# Fitting a nanobody to a sheet with charged edges

How do you cover a patch of greasy and aromatic side chains without stranding the charges around it? That is the problem posed by this DUF3791 domain-containing protein from Bacillota, whose site combines largely hydrophobic strands with loops carrying acids and a lysine. All structures here are computed, and effects on binding are inferred from those models rather than measured.

Target: MEYSEVLSYFKNDIRNNPDIEIILLKHGYMIFYWDDVEHSYYHISELIQSPEKLYEILNKEFEK

Starting nanobody: EVQLVESGGGTVQPGGSLRLSCEVSGTNFRIIYMGWDRQAPGKQRELVATIFDSGSTIYADSVKGRFAISRDKDKNTVYLEMNNLKPEDTAVYYCDVLVPGGVRGGFEESWGQGTQVTVSS

This is the structural model for those sequences.
Amino acid sequence: MEYSEVLSYFKNDIRNNPDIEIILLKHGYMIFYWDDVEHSYYHISELIQSPEKLYEILNKEFEK
Amino acid sequence: EVQLVESGGGTVQPGGSLRLSCEVSGTNFRIIYMGWDRQAPGKQRELVATIFDSGSTIYADSVKGRFAISRDKDKNTVYLEMNNLKPEDTAVYYCDVLVPGGVRGGFEESWGQGTQVTVSS
Repeated sequence: MEYSEVLSYFKNDIRNNPDIEIILLKHGYMIFYWDDVEHSYYHISELIQSPEKLYEILNKEFEK
Repeated sequence: EVQLVESGGGTVQPGGSLRLSCEVSGTNFRIIYMGWDRQAPGKQRELVATIFDSGSTIYADSVKGRFAISRDKDKNTVYLEMNNLKPEDTAVYYCDVLVPGGVRGGFEESWGQGTQVTVSS
């Protein structure tokens, strides 16, 4: 499984949830939400180091 | 502008200990994570330890049980206690941080210039 396959699978869910940000960092991904009240991000994941883990978290987040 | 000041590197004999420090300044935003990477000559840069704003930690398998990461949120400072040091721990150690940039989509990863740790008899 590749990261691109996971992101493609969830592309519509991501588009329909415009406050979510899935950010590639040097050691993996993190998932954030933008908080309009605080004008800042909060994270819903720690460092994600495999496509399988990314799938697991997004699957739970979007209730698939 | 985020600035990082690293200290605590040096030369020790096998079995010795060192404590690295990295003080982060130049931001009013919550630091999402702080951590340490290392790079030995001719090798890829690798994650050593990371501490998140939640207090959760990640360690490389090669350092578990020997290294301990901690942070002082009041001073925006991260520490790496390195115990039972081995020759394979010889590397340049880099402090790294992740902060938001204050705008939507504005994340910033920053690294220090590195501090040398040498473990030799």

Numbering runs sequentially along each chain, not by an antibody scheme. Every mutation is in the nanobody, and each design is built on and compared with the running best.

## CDR3 and CDR2 against the strands

The first mutation is Val103 to Ser, at a CDR3 position that only grazes the target's Trp34 and Tyr41. Computed binding goes up, making this the running best. Serine is just as peripheral, but the binder's Arg104 and Glu109 gain salt bridges to the target's Glu21 and Lys26, while binder Tyr33 loses some packing. A polar residue may suit this spot, though the benefit looks indirect.

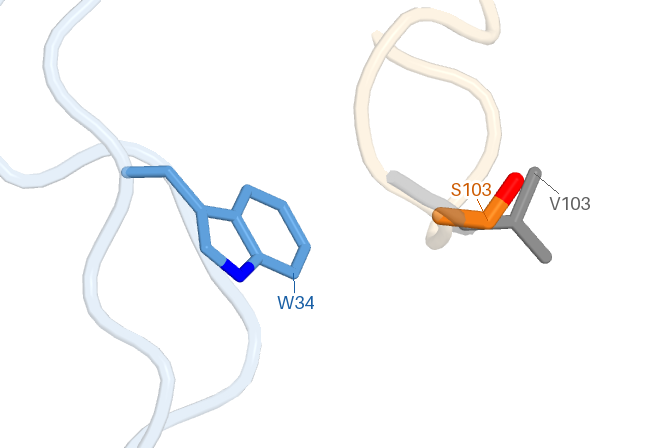
Val103 to Ser beside the target's Trp34, with the old side chain gray, the new one orange and target residues blue. In every panel, a dashed line is a polar contact in that particular model; only those that persist from model to model count as bonds in the text.

Next, Phe52 to Tyr is paired with Phe107 to Tyr. In CDR2, Phe52 rests against the target's His27, Met30 and Leu47, while Phe107 lies on its Ile23, Phe32 and Tyr41. The result is a predicted loss. Both hydroxyls find target partners, His27 for Tyr52 and Glu21 and Tyr41 for Tyr107, but a new hydrogen bond does not always repay the cost of removing water from polar groups.

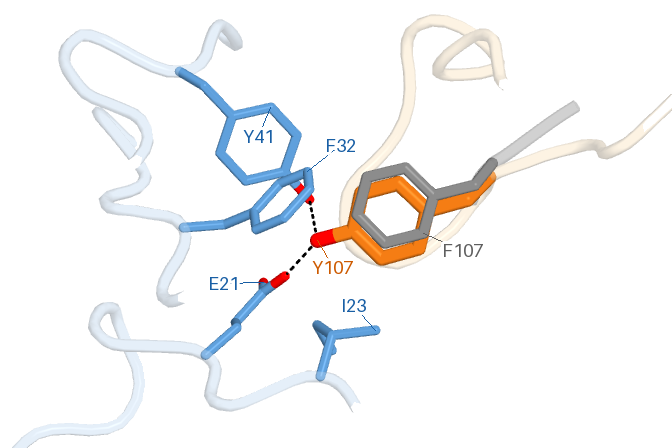
Phe107 to Tyr with the target's Glu21, Ile23, Phe32 and Tyr41.

Phe107 to Tyr alone tests the ring on the target's Ile23, Phe32 and Tyr41. It is predicted to weaken binding, and the model cannot place the binder reliably. The hydroxyl is the only difference, so this mostly nonpolar patch probably accommodates it poorly.

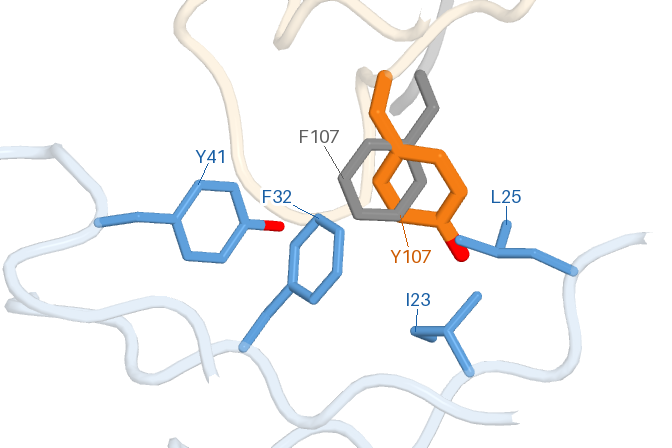
Phe107 to Tyr with the target's Ile23, Leu25, Phe32 and Tyr41.

Another design combines Phe52 to Ile, Ile58 to Leu and Ser103 to Thr. The original CDR2 residues share the target's His27 and Leu47, with Phe52 also reaching Met30, while Ser103 skims its Trp34 and Tyr41. Computed binding goes down. No trustworthy complex emerges, so losing the broad ring at 52 is only one possible cause.

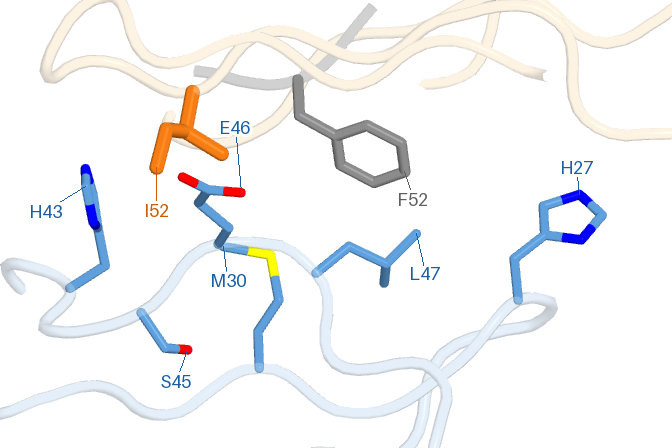
Phe52 to Ile with the target's His27, Met30, His43, Ser45, Glu46 and Leu47.

Arg30 to Asn comes with Gly105 to Asn. Arg30, in CDR1, leans on the target's Ile44, and the Gly105 backbone hydrogen-bonds to its Glu21 and Tyr41. The pair is expected to hurt, and the binding geometry is uncertain. Glycine may permit a close approach that a side chain obstructs, but neither mutation is isolated.

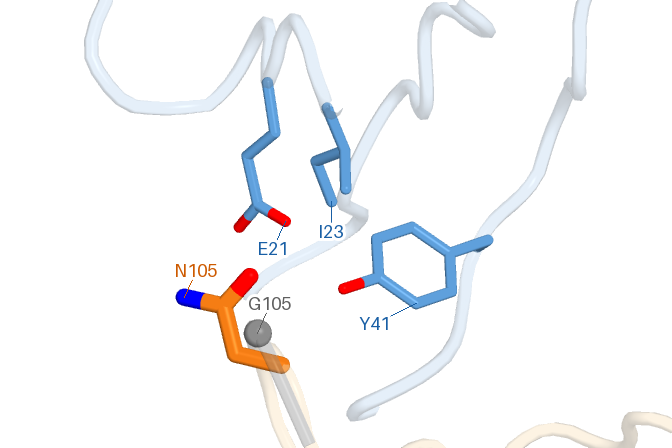
Gly105 to Asn with the target's Glu21, Ile23 and Tyr41.

Now take Phe52 to Tyr, Leu98 to Phe and Ser103 to Thr. On the target, Phe52 covers His27, Met30 and Leu47, Leu98 touches Leu25, and Ser103 brushes Trp34 and Tyr41. This is predicted to boost binding, and all three carry forward. Phe98 spans the target's Ile23 and Leu25, Tyr52 keeps Met30 and Leu47, and Thr103 stays marginal. Wider hydrophobic coverage could explain the gain, although the credit belongs to the set.

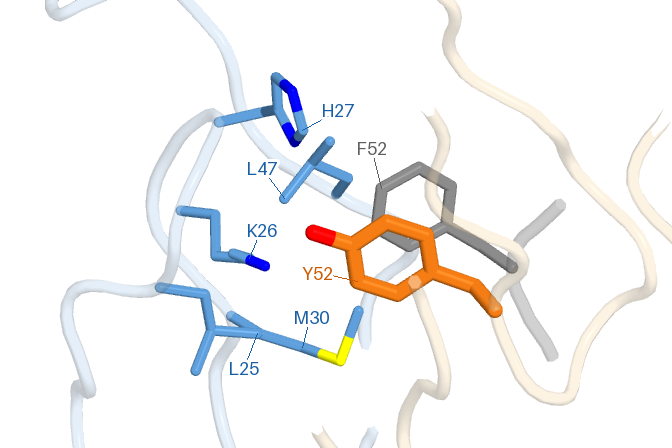
Phe52 to Tyr with the target's Leu25, Lys26, His27, Met30 and Leu47.

## The charged rim and the hydrophobic center

Asp96 to Phe and Arg104 to Lys alter two CDR3 charges. Asp96 forms a salt bridge with the target's Lys26, while Arg104 bridges its Asp19 and Asp36 and lies against Trp34. A large predicted loss follows, with no dependable placement of the binder. Phenylalanine cannot pair with a charge, and lysine lacks arginine's flat, multi-donor tip, so either could contribute.

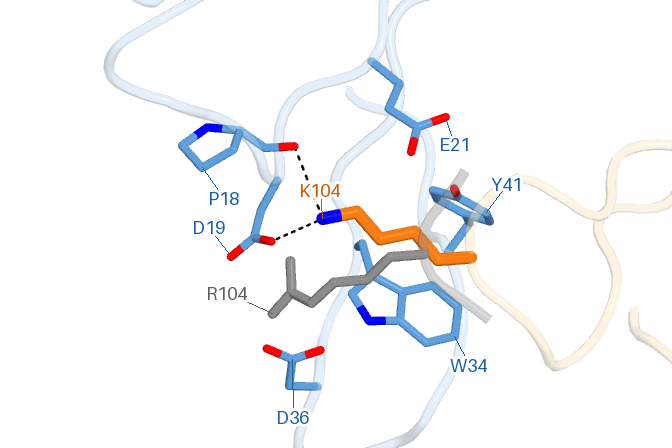
Arg104 to Lys with the target's Pro18, Asp19, Glu21, Trp34, Asp36 and Tyr41.

Ser54 to Ile accompanies Phe107 to Val. Ser54 hardly reaches the target's Glu46, whereas Phe107 contacts its Glu21, Ile23, Phe32 and Tyr41. Together they are predicted to diminish binding. Ile54 picks up the target's Met30, Glu46 and Leu47, but Val107 retains only Ile23, and binder Asp53 loses its hydrogen bond to target His43. New packing in CDR2 apparently cannot offset these losses.

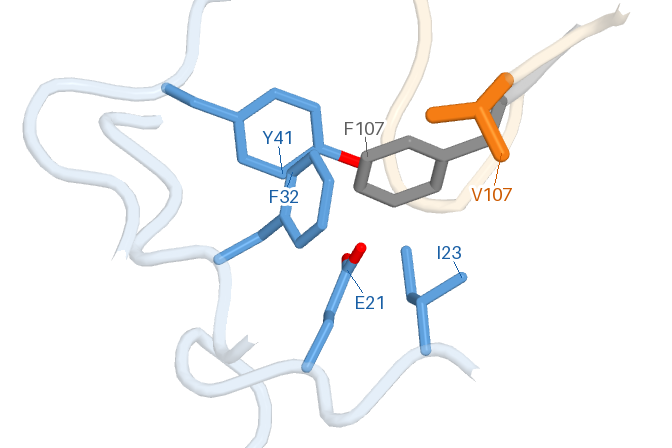
Phe107 to Val with the target's Glu21, Ile23, Phe32 and Tyr41.

Tyr33 to Phe removes the hydroxyl from a CDR1 ring lying against the target's Leu25 and Lys26. Computed binding drops sharply, and the model settles on no reliable arrangement. The hydroxyl evidently matters to the prediction, but its contacts do not explain why, since it has no modelled hydrogen bond to the target.

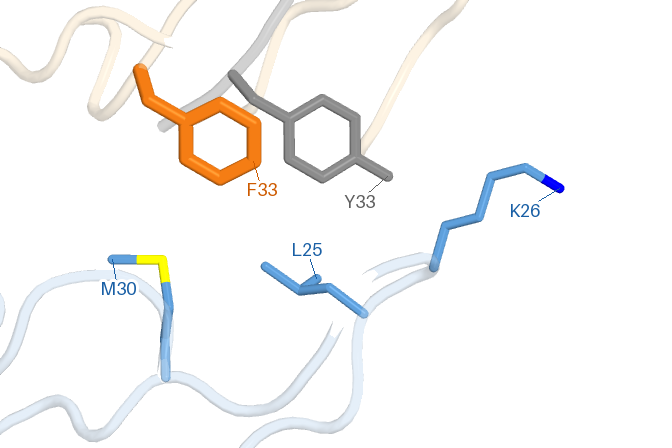
Tyr33 to Phe with the target's Leu25, Lys26 and Met30.

Ile32 to Thr and Asp53 to Glu come next. Ile32 sits on the target's Phe32, and Asp53 touches and hydrogen-bonds to its His43. The combination is expected to hurt badly and leaves the docking unresolved. Threonine offers less nonpolar surface and glutamate pushes the charge farther out, so either may spoil a close fit.

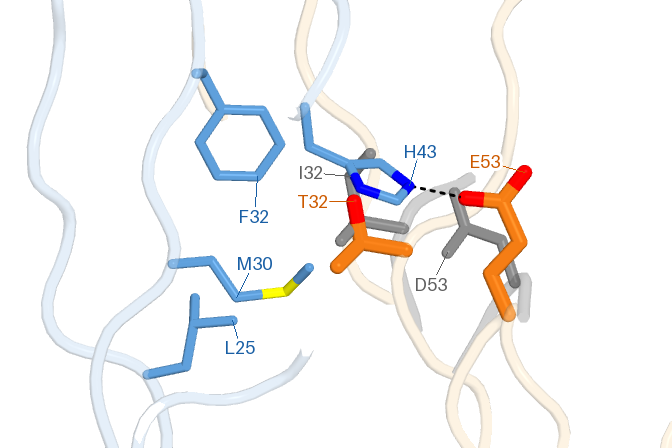
Ile32 to Thr and Asp53 to Glu with the target's Leu25, Met30, Phe32 and His43.

Phe107 to Tyr returns alone on the current background, where the ring meets the target's Glu21, Ile23, Phe32 and Tyr41. The outcome is a predicted loss. Tyr107 keeps only Ile23 and Tyr41, and the binder's Phe98 slips off target Ile23. Accommodating the hydroxyl seems to disturb the surrounding packing.

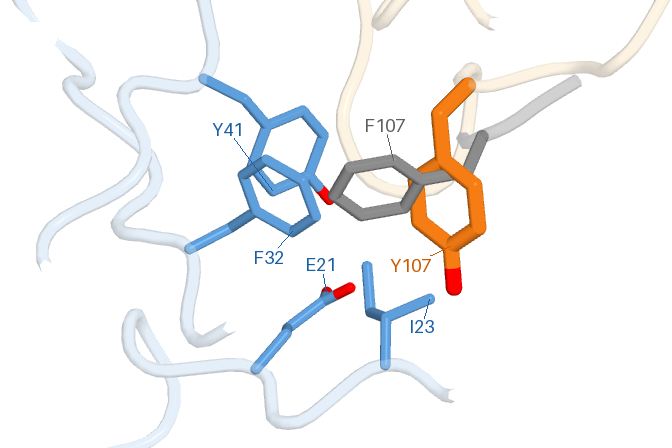
Phe107 to Tyr with the target's Glu21, Ile23, Phe32 and Tyr41.

Arg104 to Trp replaces the residue that pairs with the target's Asp19 and Asp36 and rests on Trp34. This is predicted to weaken binding greatly, and no credible complex results. An indole could stack on the target's tryptophan but cannot balance its acids, suggesting that a flat surface alone is insufficient here.

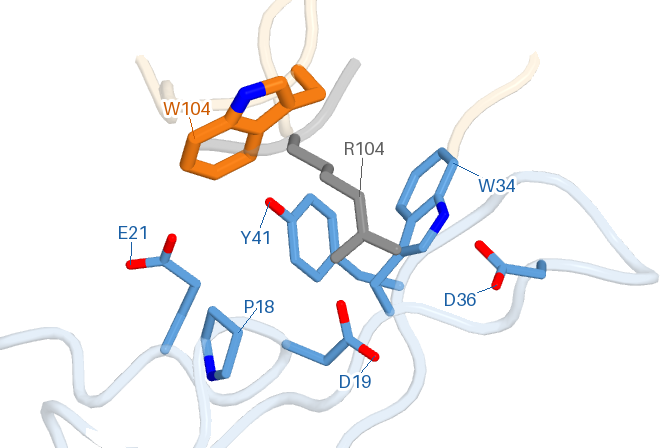
Arg104 to Trp with the target's Pro18, Asp19, Glu21, Trp34, Asp36 and Tyr41.

## CDR2 and the target loops around His27 and Leu47

Ser54 to Tyr, Ile58 to Gln and Thr103 to Val go in together. On the target, Ser54 grazes Glu46, Ile58 contacts His27, and Thr103 skims Trp34 and Tyr41. Computed binding falls. Tyr54 now meets the target's His43, Gln58 lies against its Glu46, and Val103 remains peripheral. The binder's Tyr33 and Leu47 both leave target Lys26, so a shifted binding position may be the cost.

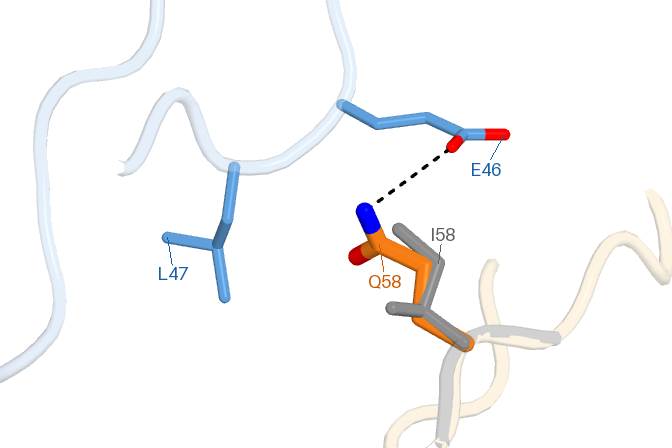
Ile58 to Gln with the target's Glu46 and Leu47, the old binder superimposed on the new pose.

Tyr33 to Gln and Tyr52 to Trp change the rings covering the target's Leu25 and Lys26, and its Met30 and Leu47, respectively. The predicted loss is large, with the binder's position left uncertain. Given the Phe33 result, losing Tyr33 could suffice, so this says little about tryptophan at 52.

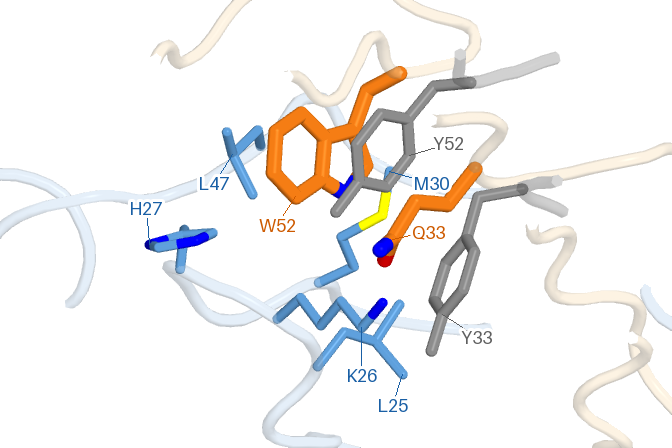
Tyr52 to Trp and Tyr33 to Gln with the target's Leu25, Lys26, His27, Met30 and Leu47.

Tyr52 to Gln is joined by Asp96 to Leu, replacing the ring on the target's Met30 and Leu47 and an acid paired with its Lys26. The design is predicted to diminish binding. Gln52 contacts target Glu46 and hydrogen-bonds to the Leu47 backbone, while Leu96 only brushes target His27. The binder's framework Asp37 also loses its salt bridge to Lys26, and stripping that lysine of both partners is plausibly costly.

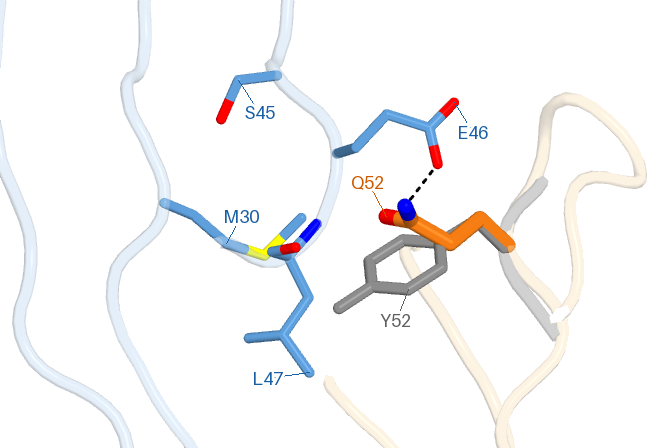
Tyr52 to Gln with the target's Met30, Ser45, Glu46 and Leu47, the old binder superimposed on the new pose.

## CDR3 around the target's Tyr41

Pro100 to Val and Gly106 to Ser sit by the target's Tyr41, which the proline rests on and the glycine hardly touches. Computed binding rises, and both mutations enter the running best. Val100 reaches the target's Phe32 as well as Tyr41, Ser106 stays marginal, and binder Arg30 gains a hydrogen bond to the Tyr41 backbone. Valine may cover the aromatic pair better, though a change in loop shape from either mutation could also help.

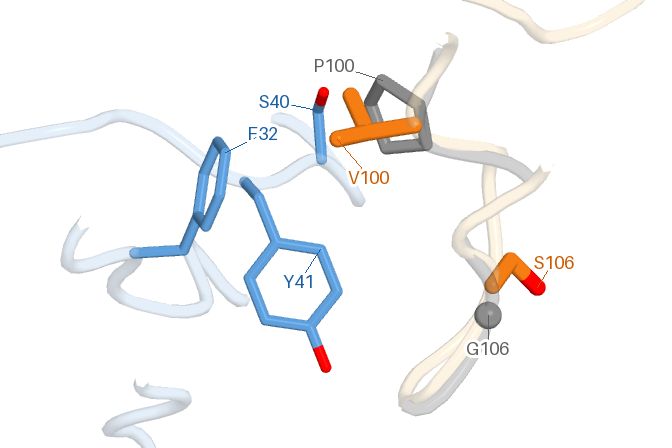
Pro100 to Val and Gly106 to Ser with the target's Phe32, Ser40 and Tyr41.

Ser54 to Lys, Gly102 to Ser and Phe107 to Tyr are then combined. On the target, Ser54 now hydrogen-bonds to Glu46, Gly102 grazes Trp34 and His39, and Phe107 covers Glu21, Ile23, Phe32 and Tyr41. Computed binding goes down steeply. Lys54 finds no lasting partner, Ser102 remains peripheral, and Tyr107 hydrogen-bonds to target Glu21 but leaves Phe32. The binder's Tyr52 also loses target Leu47, suggesting disruption across the site.

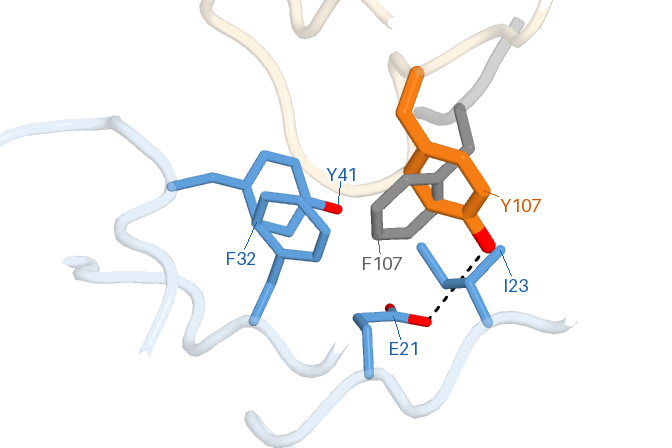
Phe107 to Tyr with the target's Glu21, Ile23, Phe32 and Tyr41.

Ser54 to Lys and Phe107 to Tyr are also tried with Gly102 intact, again replacing the hydrogen bond to the target's Glu46 and the ring on its Ile23, Phe32 and Tyr41. This brings a large predicted loss, so Ser102 is not needed for the damage. Lys54 lies against target His43 without pairing with Glu46, and Tyr107 again misses Phe32. The lysine probably adds to tyrosine's penalty, though Tyr107 alone was tested only on earlier backgrounds.

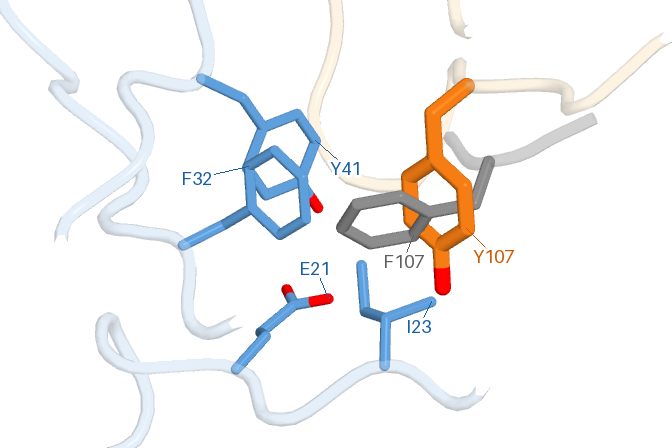
Phe107 to Tyr with the target's Glu21, Ile23, Phe32 and Tyr41.

Gly105 to Ile, Phe107 to Tyr and Glu109 to Leu rework a stretch of CDR3. The Gly105 backbone hydrogen-bonds to the target's Tyr41, Phe107 occupies the neighboring hydrophobic patch, and Glu109 only skims target Lys26. The set is expected to hurt severely, and the modelled complex is unreliable. Crowding at 105 could compound the Tyr107 problem, but the effects cannot be separated.

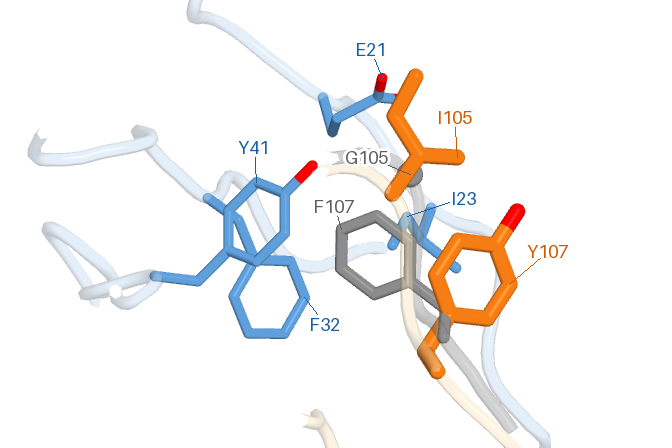
Phe107 to Tyr and Gly105 to Ile with the target's Glu21, Ile23, Phe32 and Tyr41.

## The whole interface

The best design overall carries Phe52 to Tyr, Leu98 to Phe, Pro100 to Val, Val103 to Thr and Gly106 to Ser. Its predicted binding is far stronger than the starting nanobody's, with moderate confidence in the modelled interface.

Best sequence: EVQLVESGGGTVQPGGSLRLSCEVSGTNFRIIYMGWDRQAPGKQRELVATIYDSGSTIYADSVKGRFAISRDKDKNTVYLEMNNLKPEDTAVYYCDVFVVGGTRGSFEESWGQGTQVTVSS

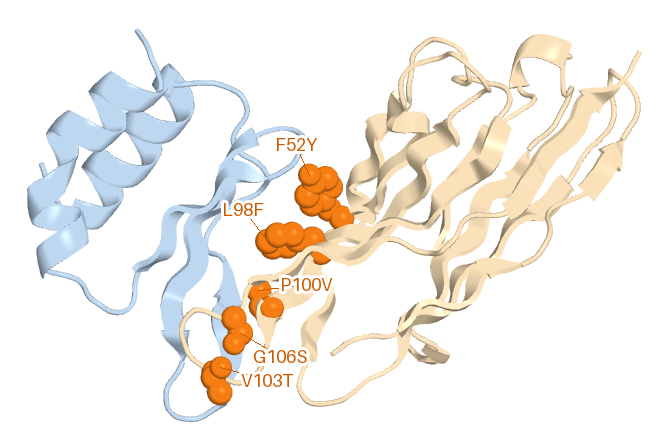
The whole final complex, with the target pale blue, the binder pale orange and side chains that differ from the start as orange spheres.

The predictions favor nonpolar coverage of the target's Ile23, Leu25, Phe32 and Tyr41, supplied by the binder's Ile32, Phe98, Val100 and Phe107. Tyr33 covers target Leu25 and Lys26, and Tyr52 lies on Met30 and Leu47 while hydrogen-bonding to His27. Around that center, the models favor matched polar partners: binder Arg104 for target Asp19, Asp36 and Trp34, binder Asp37 and Asp96 for target Lys26, and the short Asp53 and Ser54 for target His43 and Glu46. Gly105 adds a backbone hydrogen bond to target Tyr41.

The clearest predicted liabilities, each seen in isolation, are adding a hydroxyl to Phe107, removing the one on Tyr33 and swapping Arg104 for tryptophan. More tentatively, because these changes came in combinations, the predictions favor keeping a ring at 52 and 107, an acid at 96, a small residue at 54 and no side chain at 105.